# Mutating a minibinder against a Deinococcus antioxidant protein

The target was a Deinococcus protein of the alkyl hydroperoxide reductase/thiol specific antioxidant/mal allergen family, possibly a single domain of it.

Target sequence: MRSRTAICLTVLTLLGAALAGGGGPVAGIGQPAPNFVLHTVDGETVRLSDLRGKVVIVLFGDVHCTVCRANDRLLRLYQYQYVDRDLAVLSLHAHVTPDELARYDAQFLFGVLTGRDPGDVATHAYRATLPTTVFIDRRGRIRRVVHGRLDEGELVRDLQALL

The starting design was a 68-residue minibinder: MSLEEYKRQYENAKRWYKYFKENYPELTHAEIIDIQYKIAKIARDPELTERNKKLAKEFVEELKKENQ

The two are predicted to dock like this:
Amino acid sequence: MRSRTAICLTVLTLLGAALAGGGGPVAGIGQPAPNFVLHTVDGETVRLSDLRGKVVIVLFGDVHCTVCRANDRLLRLYQYQYVDRDLAVLSLHAHVTPDELARYDAQFLFGVLTGRDPGDVATHAYRATLPTTVFIDRRGRIRRVVHGRLDEGELVRDLQALL
Amino acid sequence: MSLEEYKRQYENAKRWYKYFKENYPELTHAEIIDIQYKIAKIARDPELTERNKKLAKEFVEELKKENQ
């Protein structure tokens, strides 16, 4: 009895921590990605579900956050590098006006789908902290979530596995 | 950037990739993308034009010298 109880508690605690996957709890790895609408800098809309068939990376960020901007720059480069393999990046920015976001977005040579999440609907559905990066496969399932700064080596490995 | 501009840029990048595969089959995927990036940094309009094809040729030649 004592050994079974101790083993169960220890294994559950260690496995839970180890399987948290470099971050905190995230919405449903292996589960369908919650659908949402991105509001573009020019007032158009893009639904996540419109991108079925592509590998999709969603960045939850803030233009005022240095790490968020670094992740955004890196993801713009990799969307361009894998455009022949149907990679798409959605970059959702919190706490920003349309004009401020447009000025931020205009700094970059290569565009991604840049927009706002009014009312934090997508941010709440994904329980995203800023920055959070979500990798979604071609079937619309979450395959990986990264909190904080993206590591370029890990990003390349993740993309090679998904593309 | 507007949604329409994004879509145009995305499709233009795919056209460039096809152009490099057809005209410079010796280049790796990584080399093609690096050259496309360099063109986009320099060209005011990075479309698949004769002027930009000349620029692409120059970058290919530069890359081959660097690999020597």

It met the target with a short N-terminal loop and two helices. At the tip, binder residues M1, S2 and L3 lay near the target's D105, D42 and E44. Helix 1 ran across the target's Q79, V83 and G111, presenting Y6, Q9, Y10, A13, K14 and Y17. Helix 2 placed H29, I33, Q36, Y37 and A40 along a surface formed by the target's Y80, Q81, L109 and F110.

All structures and binding effects here were computed, so however plausible, they remain predictions. Each mutant was built from and compared with the current lead, initially the starting design.

## 1. A40P

If A40P were made, binding would probably be severely compromised. The binder's A40, in helix 2, had rested against the target's loop residues L109 and F110. With proline there, no reliable complex emerged. Proline lacks the amide hydrogen a helix needs and adds a ring beside the backbone, so it may have distorted a closely fitted stretch.

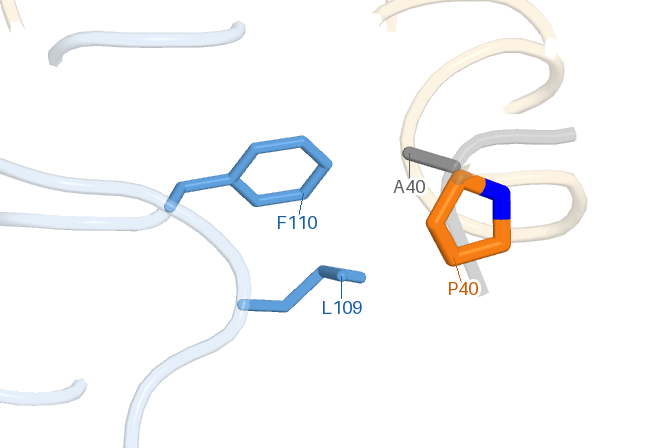
A40P overlaid on the earlier pose, with the old side chain in gray, the new one in orange and target residues L109 and F110 in blue. Only one of the repeated predictions is pictured each time, with dashes for its possible hydrogen bonds; a bond that most other predictions lack is treated as absent in the text.

## 2. H29Y

The predicted consequence of H29Y was weakened binding. In helix 2, the binder's H29 had hydrogen-bonded to the backbone of target Q81. Tyrosine lay against the target's Q81 and Y82 but gave up that bond. The larger ring's packing apparently did not make up for a well-placed polar contact.

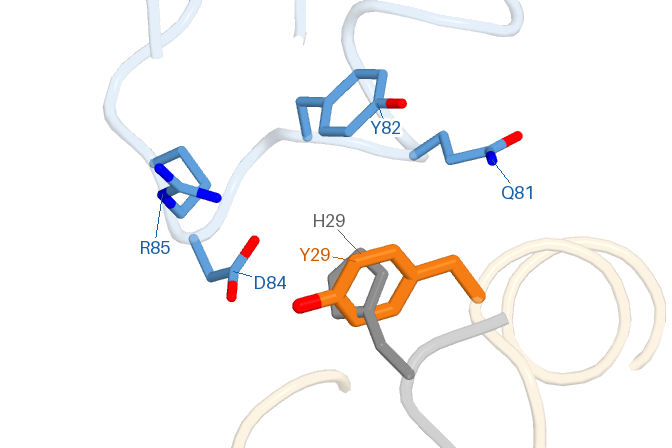
H29Y beside target residues Q81, Y82, D84 and R85.

## 3. Q9S

In silico, Q9S lowered affinity sharply. From helix 1, the binder's Q9 had hydrogen-bonded to the backbone of target L109 and G111 while leaning on F110. The serine mutant could not be placed with confidence. Serine is also polar, but it was probably too short to span the gap to that loop.

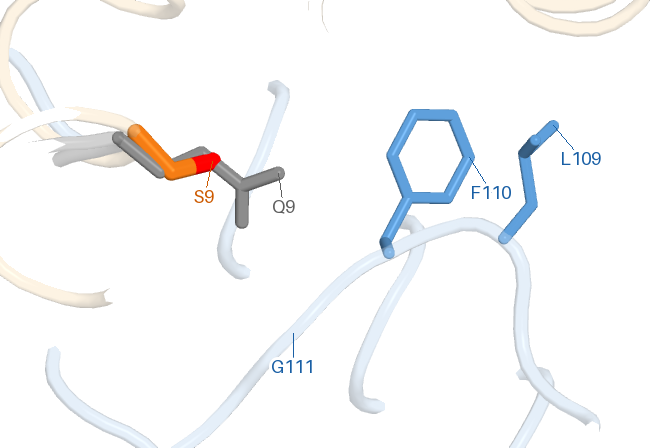
Q9S with target residues L109, F110 and G111.

## 4. S2Y

The S2Y mutant was expected to bind far less avidly than the current lead. The binder's S2 had touched target D42 from the N-terminal loop, and tyrosine left the binding mode uncertain. A large aromatic ring may have been hard to accommodate so close to the target's acidic loop.

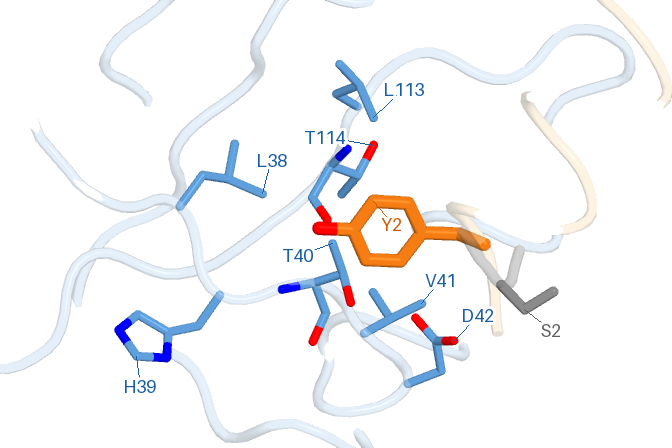
S2Y overlaid on the earlier pose, near target residues including T40, V41 and D42.

## 5. A13K

The A13K substitution greatly reduced predicted affinity. The binder's A13, in helix 1, had nestled against the target's Y80 and V83, and no convincing pose was found with lysine. A long, charged side chain was probably a poor fit for a spot where a methyl group already reached the target.

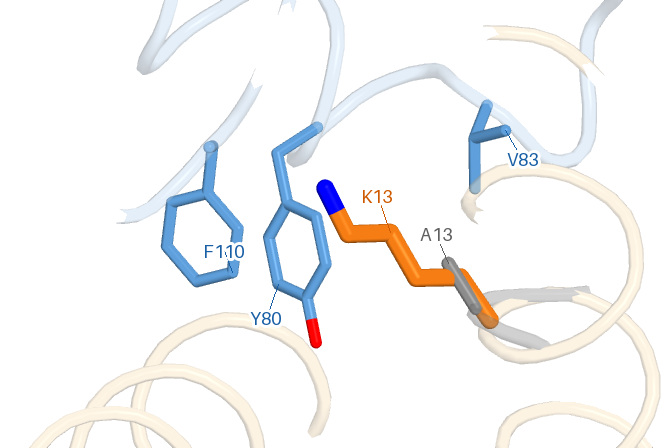
A13K overlaid on the earlier pose, with target residues Y80, V83 and F110.

## 6. M1I

Were M1I made, binding would probably suffer badly. Like methionine, isoleucine at the binder's N-terminus touched target G111 and made a backbone hydrogen bond to target D105. Farther along, however, binder Q9 lost its bond to target L109 and its packing with F110, and binder K14 lost its salt bridge to target D86. The branched side chain may have nudged helix 1, though the local contacts did not explain the drop.

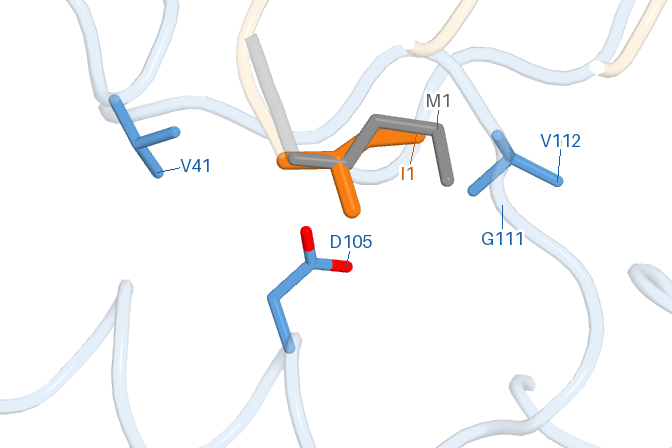
M1I among target residues V41, D105, G111 and V112.

## 7. I33L

The computed consequence of I33L was strengthened binding. In helix 2, the binder's I33 had contacted the target's Y80 and Q81. Leucine kept those contacts and also reached L77 and F110. Because it branches farther from the backbone, it plausibly extended deeper into this largely hydrophobic patch.

Nearby, binder Q9 took over from Q36 in packing against and hydrogen-bonding to target Y80, and binder Y17 gained a hydrogen bond to target D84. I33L was carried forward as the current lead.

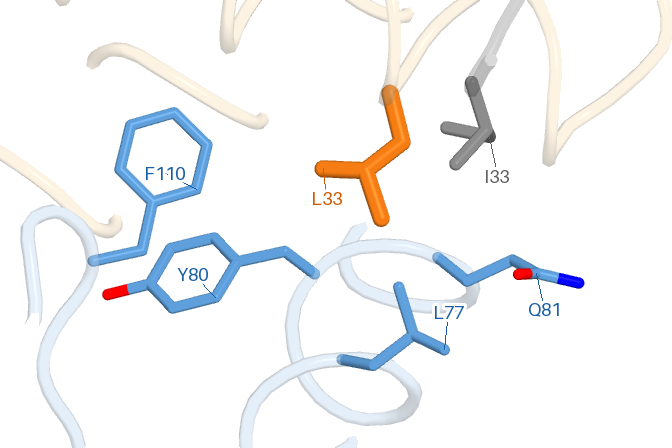
I33L against target residues L77, Y80, Q81 and F110.

## 8. S2E

In the model, S2E lowered affinity steeply. Serine's contact with target D42 gave way to a complex with no dependable pose. Glutamate could have been repelled by that aspartate, but neutral tyrosine had also fared badly, so excess size was the simpler shared explanation.

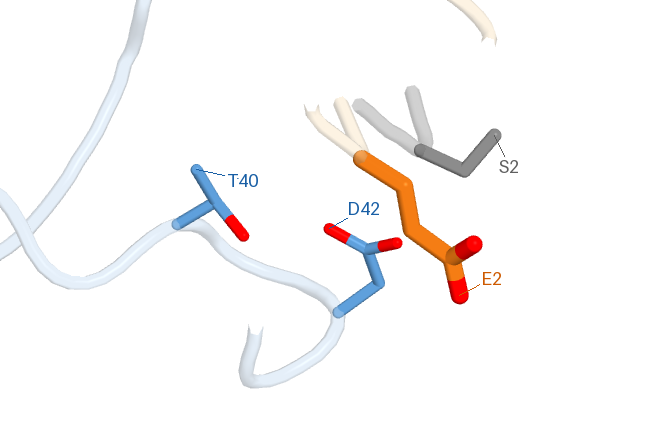
S2E overlaid on the earlier pose, beside target residues T40 and D42.

## 9. Y10W

The Y10W mutant was predicted to bind much less avidly than the current lead. The binder's Y10, in helix 1, had lain against the target's Q79, V83 and L87 and hydrogen-bonded to the L87 backbone. Tryptophan kept Q79 and V83, but left L87, touched Y80 and bonded to the backbone of target G111 instead.

Binder Q9 also lost its hold on target Y80, and binder L3 parted from target T40. The new bond seemed a poor exchange for tyrosine's shape and the reach of its hydroxyl.

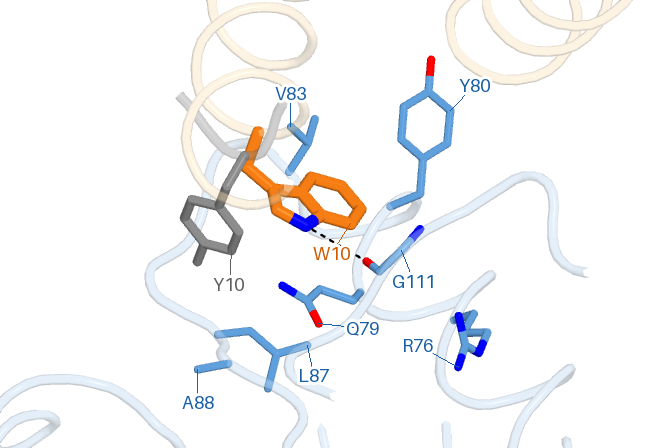
Y10W with target residues including Q79, Y80, V83, L87 and G111.

## 10. A40M

The A40M substitution markedly reduced modelled affinity. Methionine retained alanine's contacts with the target's L109 and F110 and added Y80. Meanwhile, binder Q9 stopped packing against target F110, as did binder Y10 against target L87. The longer side chain may have acted as a wedge, gaining contact locally while unsettling helix 1.

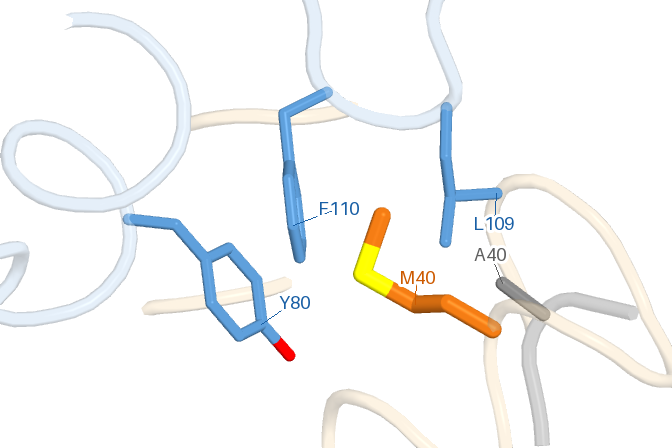
A40M next to target residues Y80, L109 and F110.

## 11. A40W

With A40W, binding would probably be heavily compromised. Tryptophan likewise added target Y80 to the L109 and F110 contacts. Binder Q36 returned to Y80, and binder R44 bonded to the backbone of target F108. In exchange, binder Q9 lost its contacts with Y80, and binder L3 left target T40. Together with proline and methionine, this suggested that the position suited a small, helix-friendly residue.

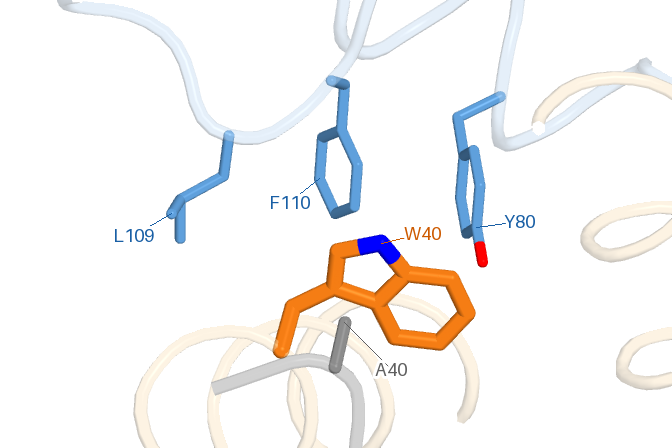
A40W next to target residues Y80, L109 and F110.

## 12. A13L

The expected consequence of A13L was much weaker binding. Where alanine had fitted against the target's Y80 and V83, leucine yielded no trustworthy complex. Leucine is hydrophobic and comfortable in helices, so the result pointed to a lack of room, which would also account for lysine.

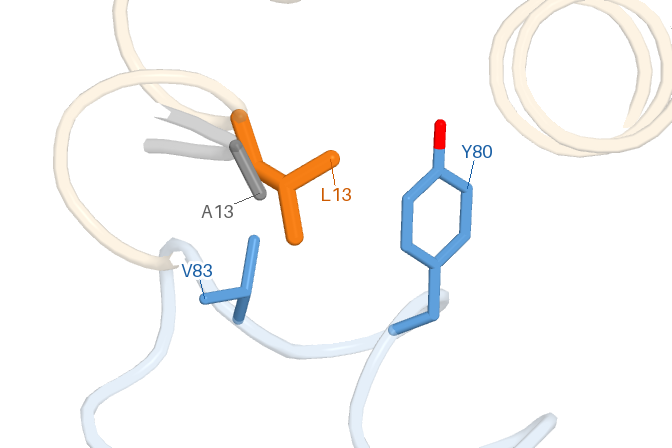
A13L with target residues Y80 and V83.

## 13. S2T

In silico, S2T left affinity about the same. Threonine touched target D42 just as serine had. It keeps the hydroxyl and adds only a methyl group, consistent with a site that accepted small polar residues. With no clear gain, the current lead kept serine.

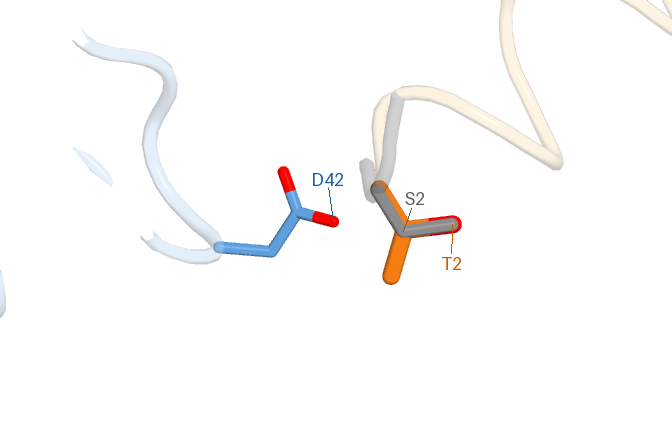
S2T beside target residue D42.

## 14. A13E

The A13E mutant was computed to bind far less avidly than the current lead. With glutamate replacing the alanine against target Y80 and V83, the pose again became unreliable. Positive, hydrophobic and negative replacements had now all done poorly, and their greater bulk was the likely common cause.

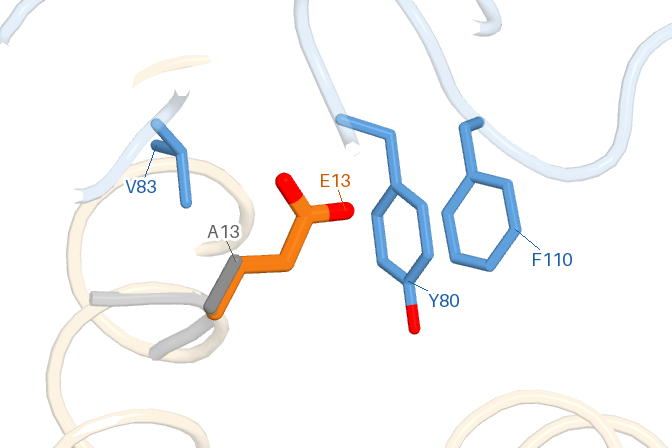
A13E overlaid on the earlier pose, with target residues Y80, V83 and F110.

## 15. L33Y

The L33Y substitution enhanced predicted affinity. Tyrosine met the same target residues as leucine: L77, Y80, Q81 and F110. Its broad ring may have filled this partly aromatic patch more completely, though the unchanged partners could not establish that.

On helix 1, binder Y17 traded its hydrogen bond to target D84 for one to the Q81 backbone and settled against the target's Q81 and V83, which may also have helped. L33Y was carried forward as the current lead.

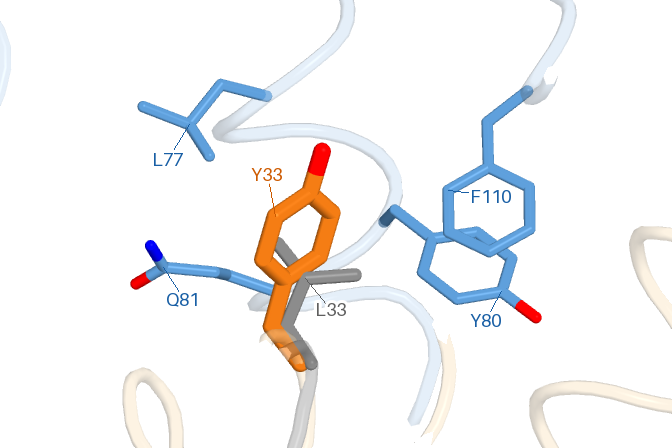
L33Y against target residues L77, Y80, Q81 and F110.

## 16. H29D

If H29D were introduced, binding would probably be greatly impaired. In the current lead, the binder's H29 lay against the target's Q81 and Y82 and hydrogen-bonded to D84. Aspartate exchanged all of this for a salt bridge to target R85. Binder Y17 also lost its contacts with target Q81, and binder Y10 its packing with target L87. The new charge pair apparently could not replace a ring that both packed and donated a hydrogen bond.

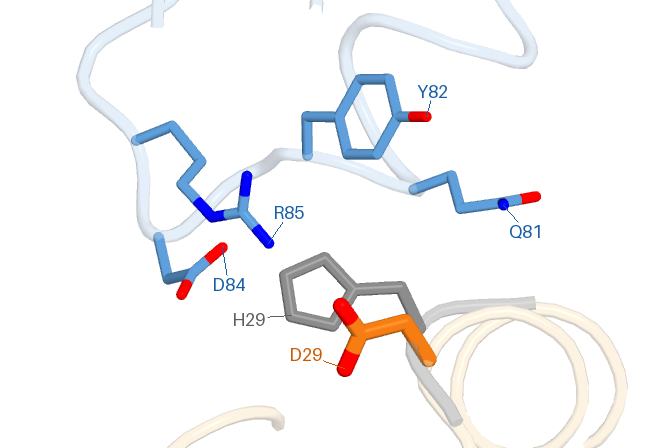
H29D among target residues Q81, Y82, D84 and R85.

## 17. H29F

The modelled consequence of H29F was severely weakened binding. Phenylalanine offered a ring but could not reproduce histidine's hydrogen bond to target D84, and the mutant had no well-defined pose. Considering tyrosine and aspartate too, the site seemed to prefer histidine's combination of compact ring and polar nitrogens.

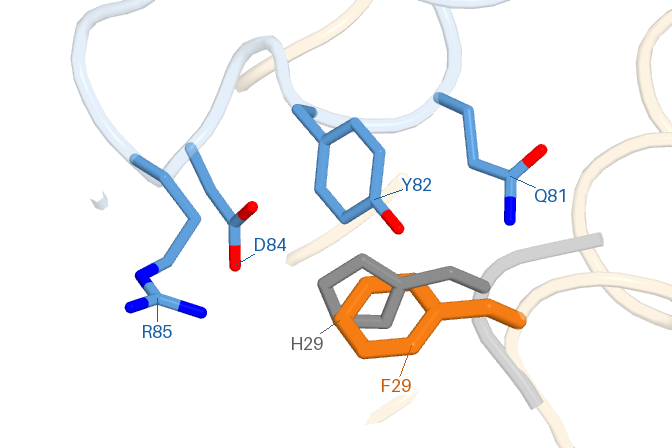
H29F among target residues Q81, Y82, D84 and R85.

## The final design

The best design overall was the L33Y mutant, which differed from the start only by I33Y, reached by way of leucine. It was predicted to bind far better than the starting design, with a confidently modelled interface.

Final sequence: MSLEEYKRQYENAKRWYKYFKENYPELTHAEIYDIQYKIAKIARDPELTERNKKLAKEFVEELKKENQ

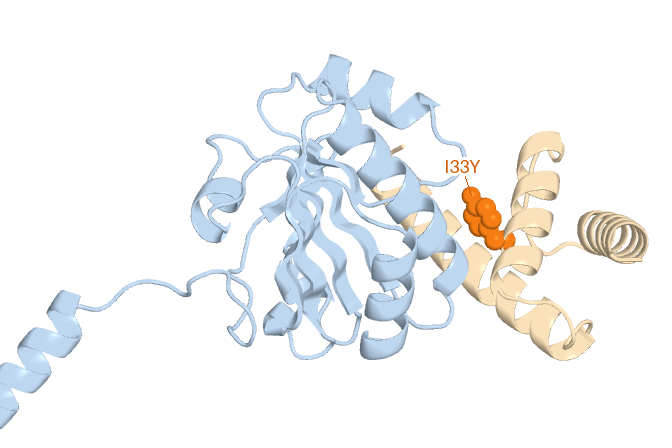
The final complex, with the target in pale blue, the binder in pale orange and the side chain that differs from the start as orange spheres.

## What this target wants from a binder

The predictions favored a large side chain at binder position 33, facing the target's L77, Y80, Q81 and F110, with tyrosine ahead of leucine and leucine ahead of isoleucine. At binder positions 13 and 40 they favored alanine, and every bulkier replacement tried was costly, even when it added contacts.

They also favored polar groups with the right reach: binder Q9 to the target's L109 and G111 backbone, Y10 to the L87 backbone, and H29 to D84. At the binder's N-terminus, methionine was preferred to isoleucine at position 1, and position 2 suited serine or threonine. Binder L3, Y6, Y17 and Y37 supplied further packing, and K14 and K21 paired with the target's D86 and D84, but these positions went untested.

The changes to avoid, by these predictions, were added bulk at binder positions 2, 13 and 40, proline at 40, and swaps that gave up the existing hydrogen bonds at 9, 10 or 29.